# Nanobody design against a Saccharopolyspora XRE family regulator

The target was an XRE family DNA-binding transcriptional regulator from Saccharopolyspora, or possibly one domain of it.

Target sequence: MYPSLPKLHWNLRMVAAQRGVWKSVTLQNMLAARGHRYSAGKMSALWNGKFQTIKPDDLAALCVTLNCEIGELLSFEPAQTVEPGTRLSLGTTTRETQELSE

Starting nanobody, numbered sequentially: EVQLVESGGGQVETGGSLRLSCQASGSWFLVNQLAWFRQRPGKEREFVATIKRSDGSTTYGSSVKGRFTISRDNAKSTVYLQMNSLKPEDTAVYYCYAQSNNVVSWGQGTQVTVSS

Folding the sequences together gives this model.
């Protein structure tokens, strides 16, 4: 894995926790109450962030149900361990050489 | 994933200040959100404040906004909660919280007691 790649973070459990929702089944029931019925498998994938794709409608349902903005569910982290302007080399850890900034 | 240890709790009078610390060990760079929650006597845990590890952006619960400040120090793998203008209603066990993707970690909690 190249640490230089930008990364999206899935924050569903934090957003839910901010609203006192601690369990997947609780969120599943809240979604169902609003007409958004998910299988246990789909709900588990959403709750644990174990999906490769997500539908726009699923994002919308989560935002309405949790009363949040989509930018709370997802956050973007630019590449962290690669110095600006450094060419990425395959299979190396060249980025750590930036100790000059300690 | 990460182990969290809170410190800095104690007893303080109304109007006073306290600073909580939460030291993380383990995979700090995998953590995307850090937070403080609290549990007041006889109540469920409630959200206090969160900070994004990467860019430092913050969000606060309405009952603490303007009085509490969350911060973090990436070099020390530490998150802080500065609590000012404390009220008896702030008496609670305060918990540090970290989320990395699909993993959540909680600290053991530190007691804060605000006397009249």
């Amino acid at each position: 894995m190249y640490p230089s790649l930008p990364k999206l973070h899935w924050n569903l459990r934090m957003v839910a926790a901010q609203r006192g929702v601690w369990k997947s089944v609780t969120l599943q029931n809240m979604l169902a109450a609003r007409g958004h019925r998910y299988s246990a498998g789909k709900m588990s994938a959403l709750w644990n962030g174990k999906f490769q794709t997500i539908k726009p409608d699923d994002l919308a349902a989560l935002c309405v149900t949790l009363n949040c903005e989509i930018g709370e569910l997802l956050s973007f982290e630019p590449a962290q361990t690669v110095e600006p302007g450094t060419r990425l080399s395959l299979g190396t850890t060249t980025r750590e050489t930036q100790e000059l900034s300690e | 994933e990460v182990q969290l240890v809170e410190s800095g709790g104690g007893q303080v009078e109304t109007g006073g200040s306290l600073r909580l610390s939460c030291q993380a060990s383990g995979s700090w760079f995998l953590v995307n959100q850090l937070a403080w929650f609290r549990q007041r006597p006889g109540k469920e845990r409630e959200f206090v404040a969160t900070i994004k590890r990467s860019d430092g952006s913050t969000t606060y619960g309405s009952s603490v906004k303007g009085r509490f400040t969350i911060s973090r120090d990436n070099a020390k793998s530490t998150v802080y909660l500065q609590m000012n203008s404390l009220k008896p209603e702030d008496t609670a066990v305060y918990y540090c919280y970290a989320q990395s993707n699909n993993v959540v970690s909680w600290g053991q909690g530190t007691q804060v007691t605000v006397s009249s």

All structures were predicted, and each effect came from comparing modelled interfaces, with nothing measured.

## CDR3 and CDR1 around target M14

The first mutant combined Y97R and V104I in CDR3, where Y97 lay against target M14 and A17, and V104 against target R13. The predicted effect was strongly negative, and the nanobody could no longer be placed reliably. A charge on that nonpolar patch was a plausible cause, although the two mutations were not separated.

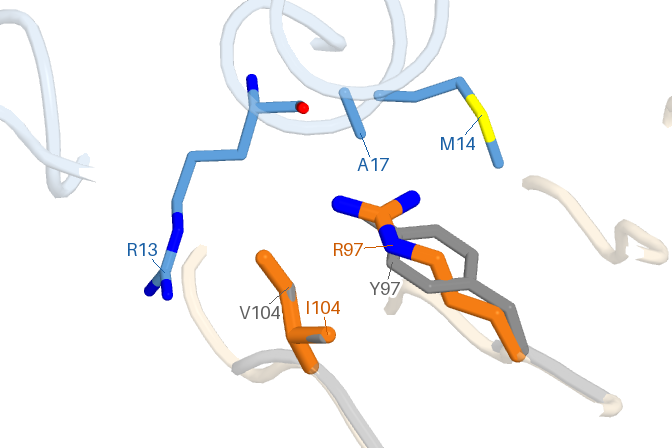
Y97R and V104I are laid onto the earlier pose near target R13, M14 and A17, with old side chains gray, new ones orange and target residues blue. Only one of the repeated predictions is pictured each time, with dashes for its possible hydrogen bonds; the discussion ignores those that don't recur across predictions.

L34I altered a CDR1 residue with no stable target contact. It was predicted to be helpful and was carried forward. Isoleucine made no lasting contact either, so the contacts did not explain the gain.

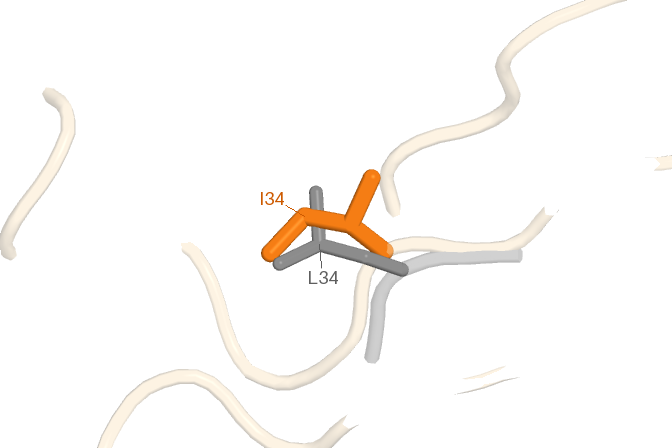
L34I is shown, with no target residue near enough to draw.

N32Q, A35K and Y97F came together. N32 had touched target H9 and hydrogen-bonded to target N11, while A35 and Y97 both met target M14. The combination was predicted to be very damaging and gave no dependable binding pose. A long, charged lysine may have fitted poorly in alanine's space, but any of the three could have contributed.

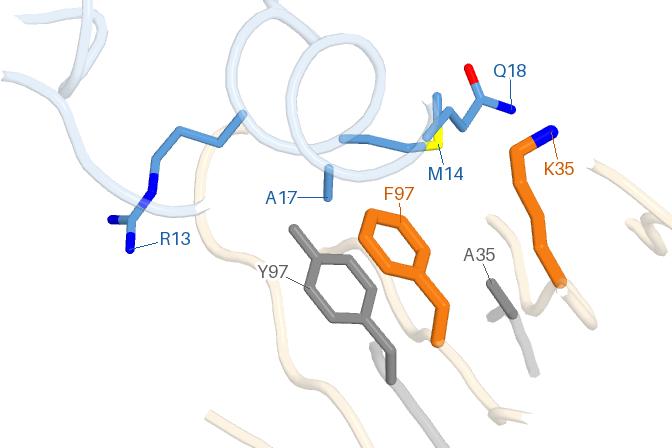
Y97F and A35K are shown with target R13, M14, A17 and Q18.

## Contacts with target E77 and K7

In CDR2, S54V replaced a serine resting against target E77. The mutation was predicted to be tolerated, with no real gain, and was not kept. Valine simply made the same contact.

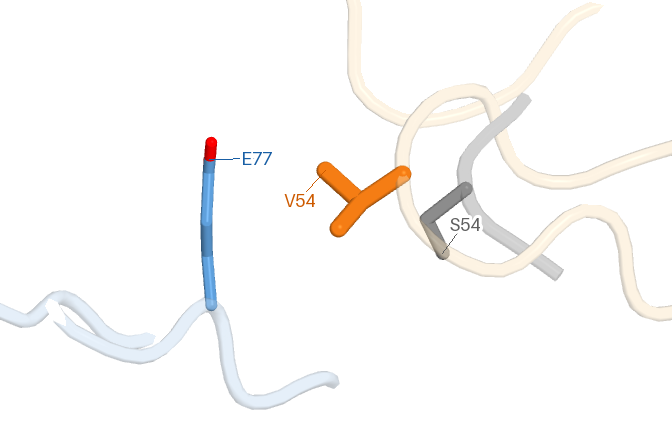
S54V is shown beside target E77.

The next mutant paired F29I with T50S. The backbone of F29 had hydrogen-bonded to target K7, and T50 had grazed target M14 and Q18. The predicted effect was neutral, leaving the best design so far unchanged. I29 preserved the bond, which needed no particular side chain, and S50 still brushed target Q18.

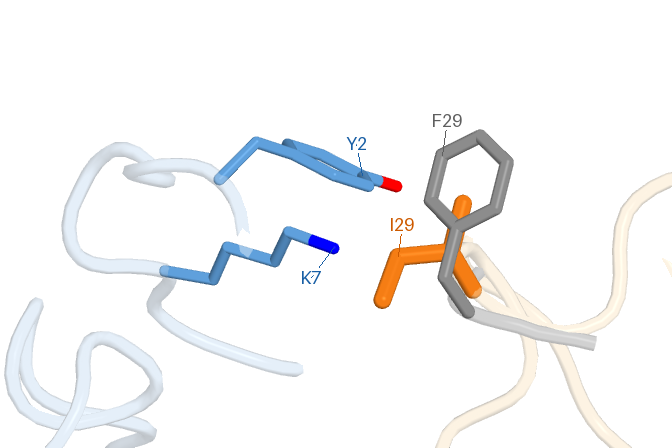
F29I is shown with target Y2 and K7.

## CDR3 along target W10 to A17

Y97Q changed only the tyrosine covering target M14 and A17. This mutant was predicted to bind far more weakly, and no reliable pose emerged. Flexible, polar glutamine was probably a poor substitute for a broad aromatic ring on this hydrophobic helix surface.

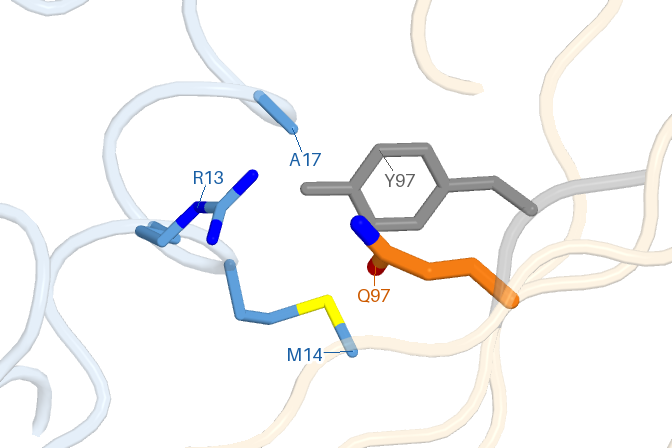
Y97Q is shown with target R13, M14 and A17.

F29S and Q99L were combined with the reversion I34L. F29 had its backbone bond to target K7, I34 had no regular partner, and Q99 touched target M14 and hydrogen-bonded to the backbone of target W10. Predicted to be advantageous, this became the best design so far. The pose shifted, bringing T50 against target M14, while S29 grazed target K7 and L99 lightly touched target W10, N11, R13 and M14. Better overall seating may have been the reason, but no single mutation could be credited.

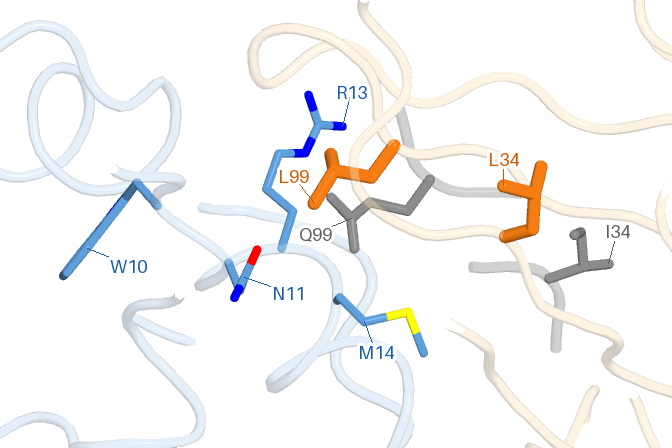
Q99L and I34L are shown with target W10, N11, R13 and M14.

## CDR2 and CDR3 at the target's charged residues

R53G removed the CDR2 arginine that formed a salt bridge with target E77. The predicted effect was negative. Glycine made no stable contact, and in the shifted pose S54 also left target E77. A new hydrogen bond from K52 to the backbone of target G71 apparently did not compensate.

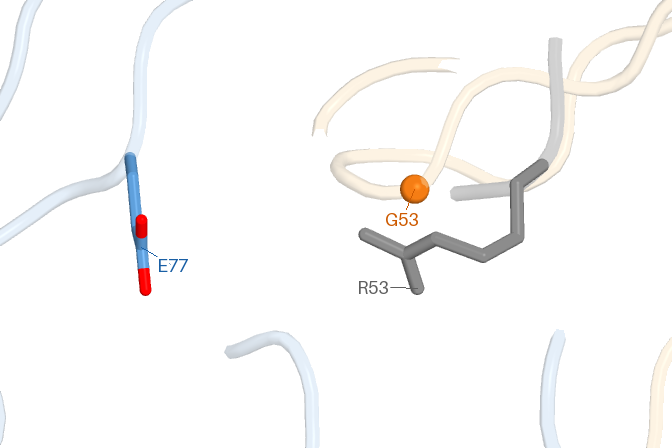
R53G is shown with target E77.

L99E replaced the leucine that skimmed target W10, N11, R13 and M14. It was predicted to be very harmful, even though glutamate formed a salt bridge with target R13 and a hydrogen bond to the backbone of target M14. The nanobody moved, separating S54 from target E77 and N102 from target N48. Satisfying the new charge may have cost the wider fit.

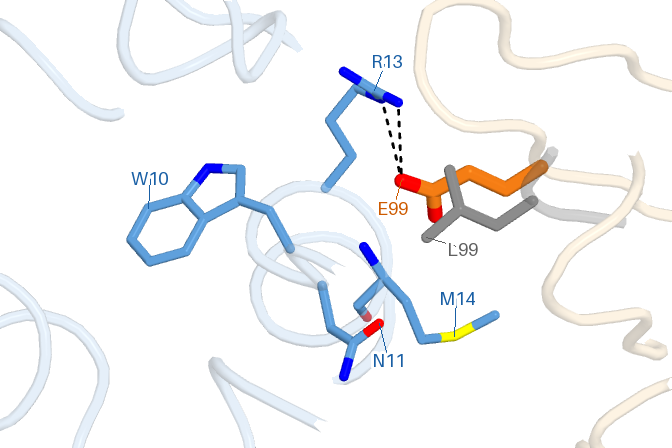
L99E is shown among target W10, N11, R13 and M14.

S54V was tried again, now in the design carrying S29, L34 and L99, where serine still lay against target E77. This mutant was predicted to bind more tightly and was kept. Valine held that contact and K52 gained a bond to the backbone of target G71, although framework R45 left target W22. The value of valine thus seemed to depend on how the rest of the nanobody sat.

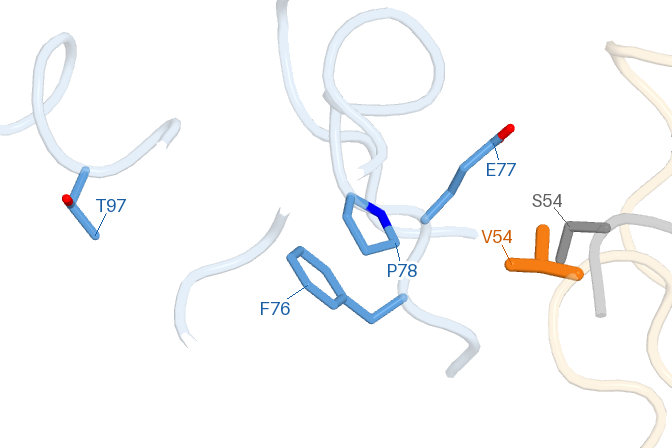
S54V is shown with target F76, E77, P78 and T97.

N102D changed a CDR3 residue that touched target N48, hydrogen-bonded to its backbone, and bonded through its own backbone to target R13. It was predicted to be harmless but no improvement, so asparagine stayed. Aspartate gained a salt bridge with target K50, perhaps offset by losing the bond to target N48 and the contacts of F37, F47 and T50 with target M14.

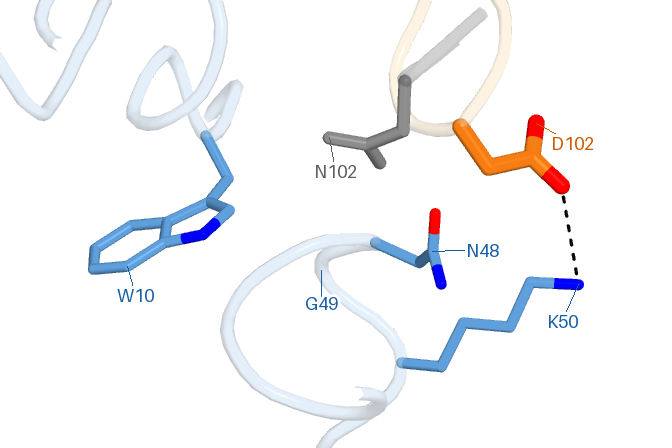
N102D is shown with target W10, N48, G49 and K50.

L30V, R53I and V104A altered, respectively, a faint contact with target K7, the salt bridge with target E77 and packing against target R13. Together they were predicted to be severely damaging. V30 and I53 had no stable partners, A104 only grazed target R13, and F37, F47 and T50 withdrew from target M14. The missing salt bridge probably contributed, though its share was not isolated.

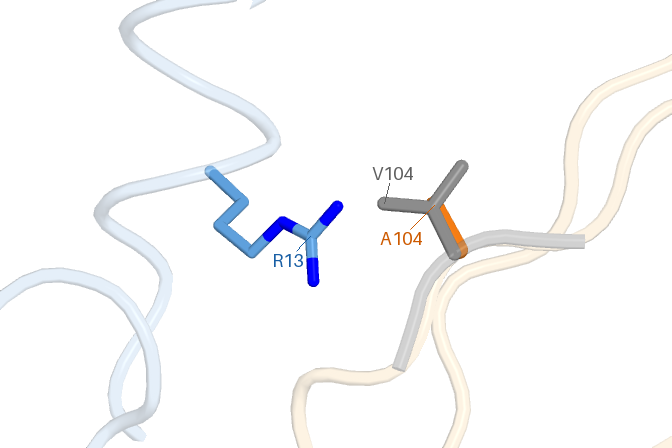
V104A is shown beside target R13.

R53Y put an aromatic ring in place of the arginine paired with target E77. The mutant was predicted to bind more weakly. Tyrosine scarcely reached the glutamate, suggesting that bulk could not stand in for positive charge.

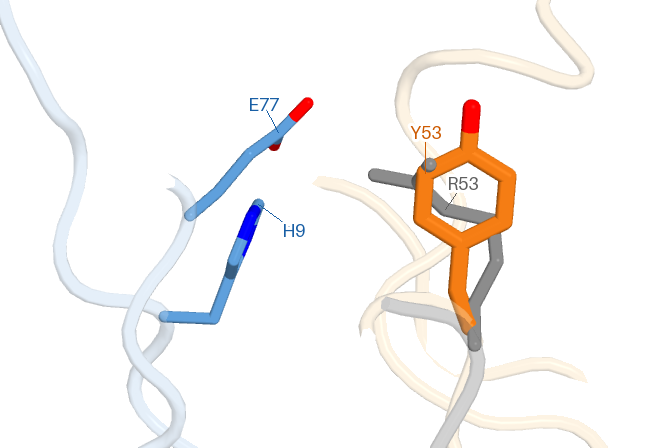
R53Y is shown with target H9 and E77.

## Loop positions around the rim

L30S and N101G changed two peripheral residues: L30 had brushed target K7, and N101 had no consistent contact. The predicted effect was positive, and both joined the best design so far. S30 had no stable partner and G101 only grazed target W10, so their contacts explained little. Shedding an exposed leucine or letting CDR3 bend more freely might have helped.

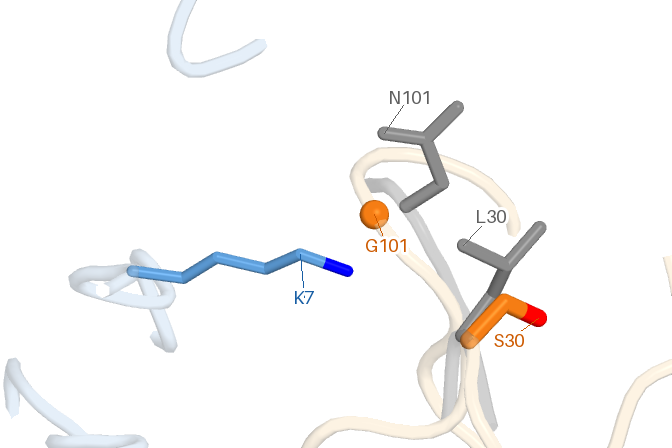
N101G and L30S are shown with target K7.

N102M replaced the asparagine that lay against target N48 and bonded through its backbone to target R13. It was predicted to be very harmful. Methionine kept both contacts and reached target K50, but N32 and K52 lost their hydrogen bonds to the backbone of target W10 and L74, respectively. Accommodating the longer side chain may have strained those bonds.

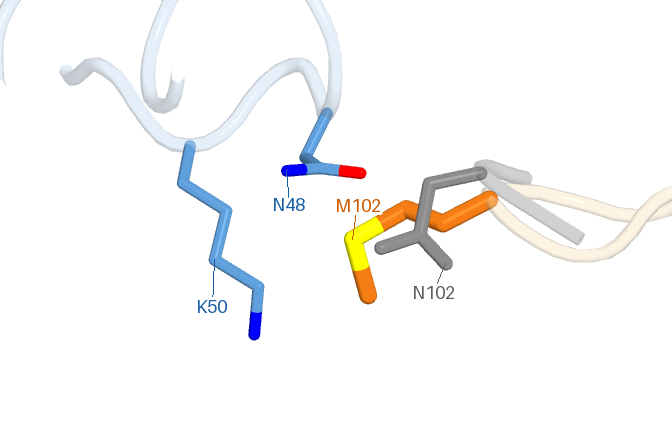
N102M is shown with target N48 and K50.

V54L lengthened the side chain resting on target E77. This mutant was predicted to bind much more weakly. Leucine kept the contact, yet hydrogen bonds disappeared from N32 to target W10, Q33 to target N11 and K52 to target L74. The position seemed to have room for serine or valine but little more.

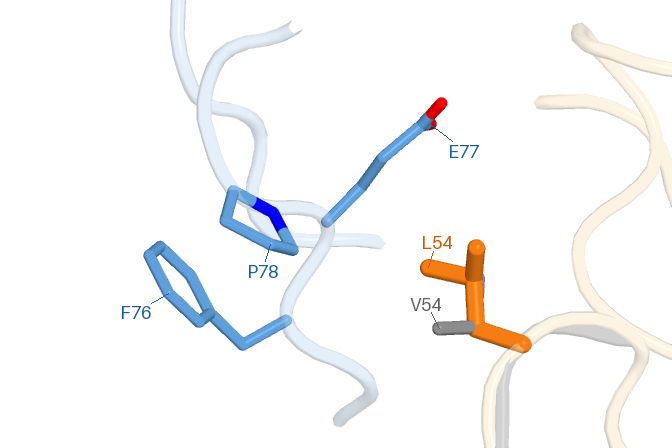
V54L is shown with target F76, E77 and P78, with the old binder laid onto the new pose.

## The loops facing target H9 to M14 and E77

N32Y and Q33A changed neighbours in CDR1. N32 had hydrogen-bonded to target H9, N11 and the W10 backbone, while Q33 bonded to target N11 and touched target M14. The predicted effect was strongly negative. Y32 found a hydrogen bond to target S75, but A33 hardly reached target M14, and a shift in pose cost K52 both its bonds to the target backbone. The pair probably dismantled a polar network that the ring could not replace.

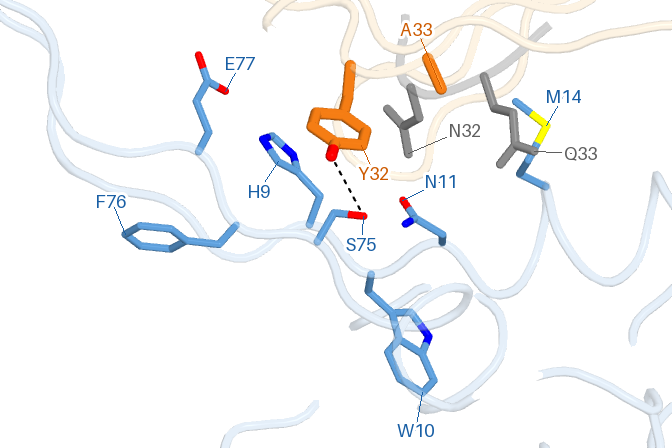
N32Y and Q33A are shown with target residues including H9, W10, N11, M14 and S75.

S29Q, L99I and V104T followed. S29 had grazed target E77, L99 had lain against target N11 and R13, and V104 against target R13. The set was predicted to be highly damaging. Q29 brushed target K7 and E77, I99 traded target N11 for M14, and T104 added a hydrogen bond to target R13. Lost bonds from Q33 to target N11 and K52 to target L74 may have outweighed these, with no one mutation clearly responsible.

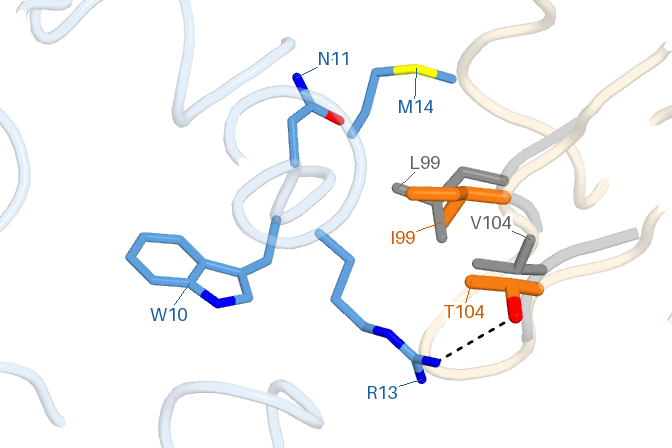
L99I and V104T are shown with target W10, N11, R13 and M14.

R53P substituted proline for the arginine bridging to target E77. The mutation was predicted to be very harmful. Proline made no lasting contact, the pose moved, and N32, Q33 and K52 each lost a hydrogen bond. Beyond removing the charge, proline's rigid backbone may have distorted CDR2.

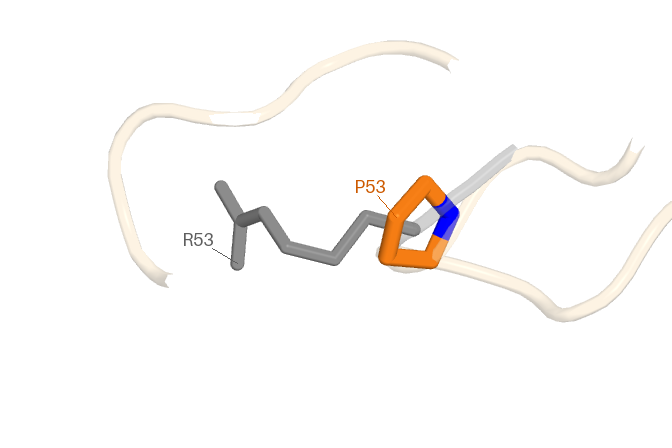
R53P is shown with the old binder laid onto the new pose and no target residue near enough to draw.

## The whole interface

The best design overall carried F29S, L30S, S54V, Q99L and N101G. It was predicted to bind far more tightly than the starting nanobody, with a confidently modelled interface.

Final sequence: EVQLVESGGGQVETGGSLRLSCQASGSWSSVNQLAWFRQRPGKEREFVATIKRVDGSTTYGSSVKGRFTISRDNAKSTVYLQMNSLKPEDTAVYYCYALSGNVVSWGQGTQVTVSS

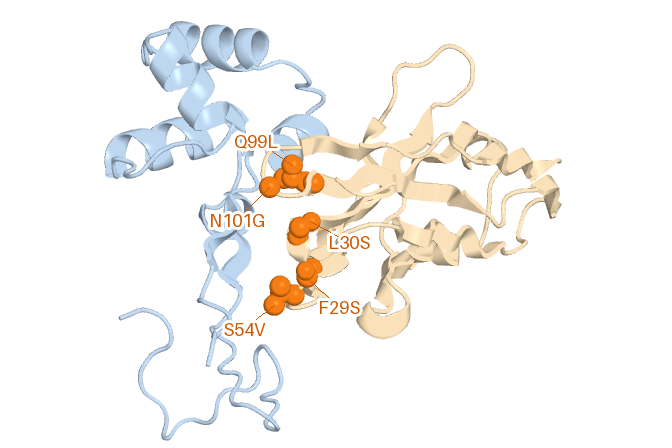
The final complex is shown with the target pale blue, the binder pale orange and the side chains that differ from the start as orange spheres.

The predictions favored a largely nonpolar cover for target R13, M14 and A17: aromatic Y97, aliphatic L99 and V104, and small A35 and T50. Framework F37, F47 and W106, never mutated, extended it over target A17, Q18 and W22. They also favored positively charged R53 opposite target E77, with compact V54 beside it. Polar N32 and Q33 bonded to target H9 through N11, K52 to the target backbone at G71 and L74, and N102 sat against target N48, where aspartate was also tolerated. Small residues at binder positions 29, 30 and 101 were favored, though only in combinations.

The predictions argued against glutamine at binder position 97, glutamate at 99, leucine at 54, methionine at 102, and replacing R53 or the N32 and Q33 pair. They generally favored preserving the hydrogen bonds across the interface over adding a local contact at their expense.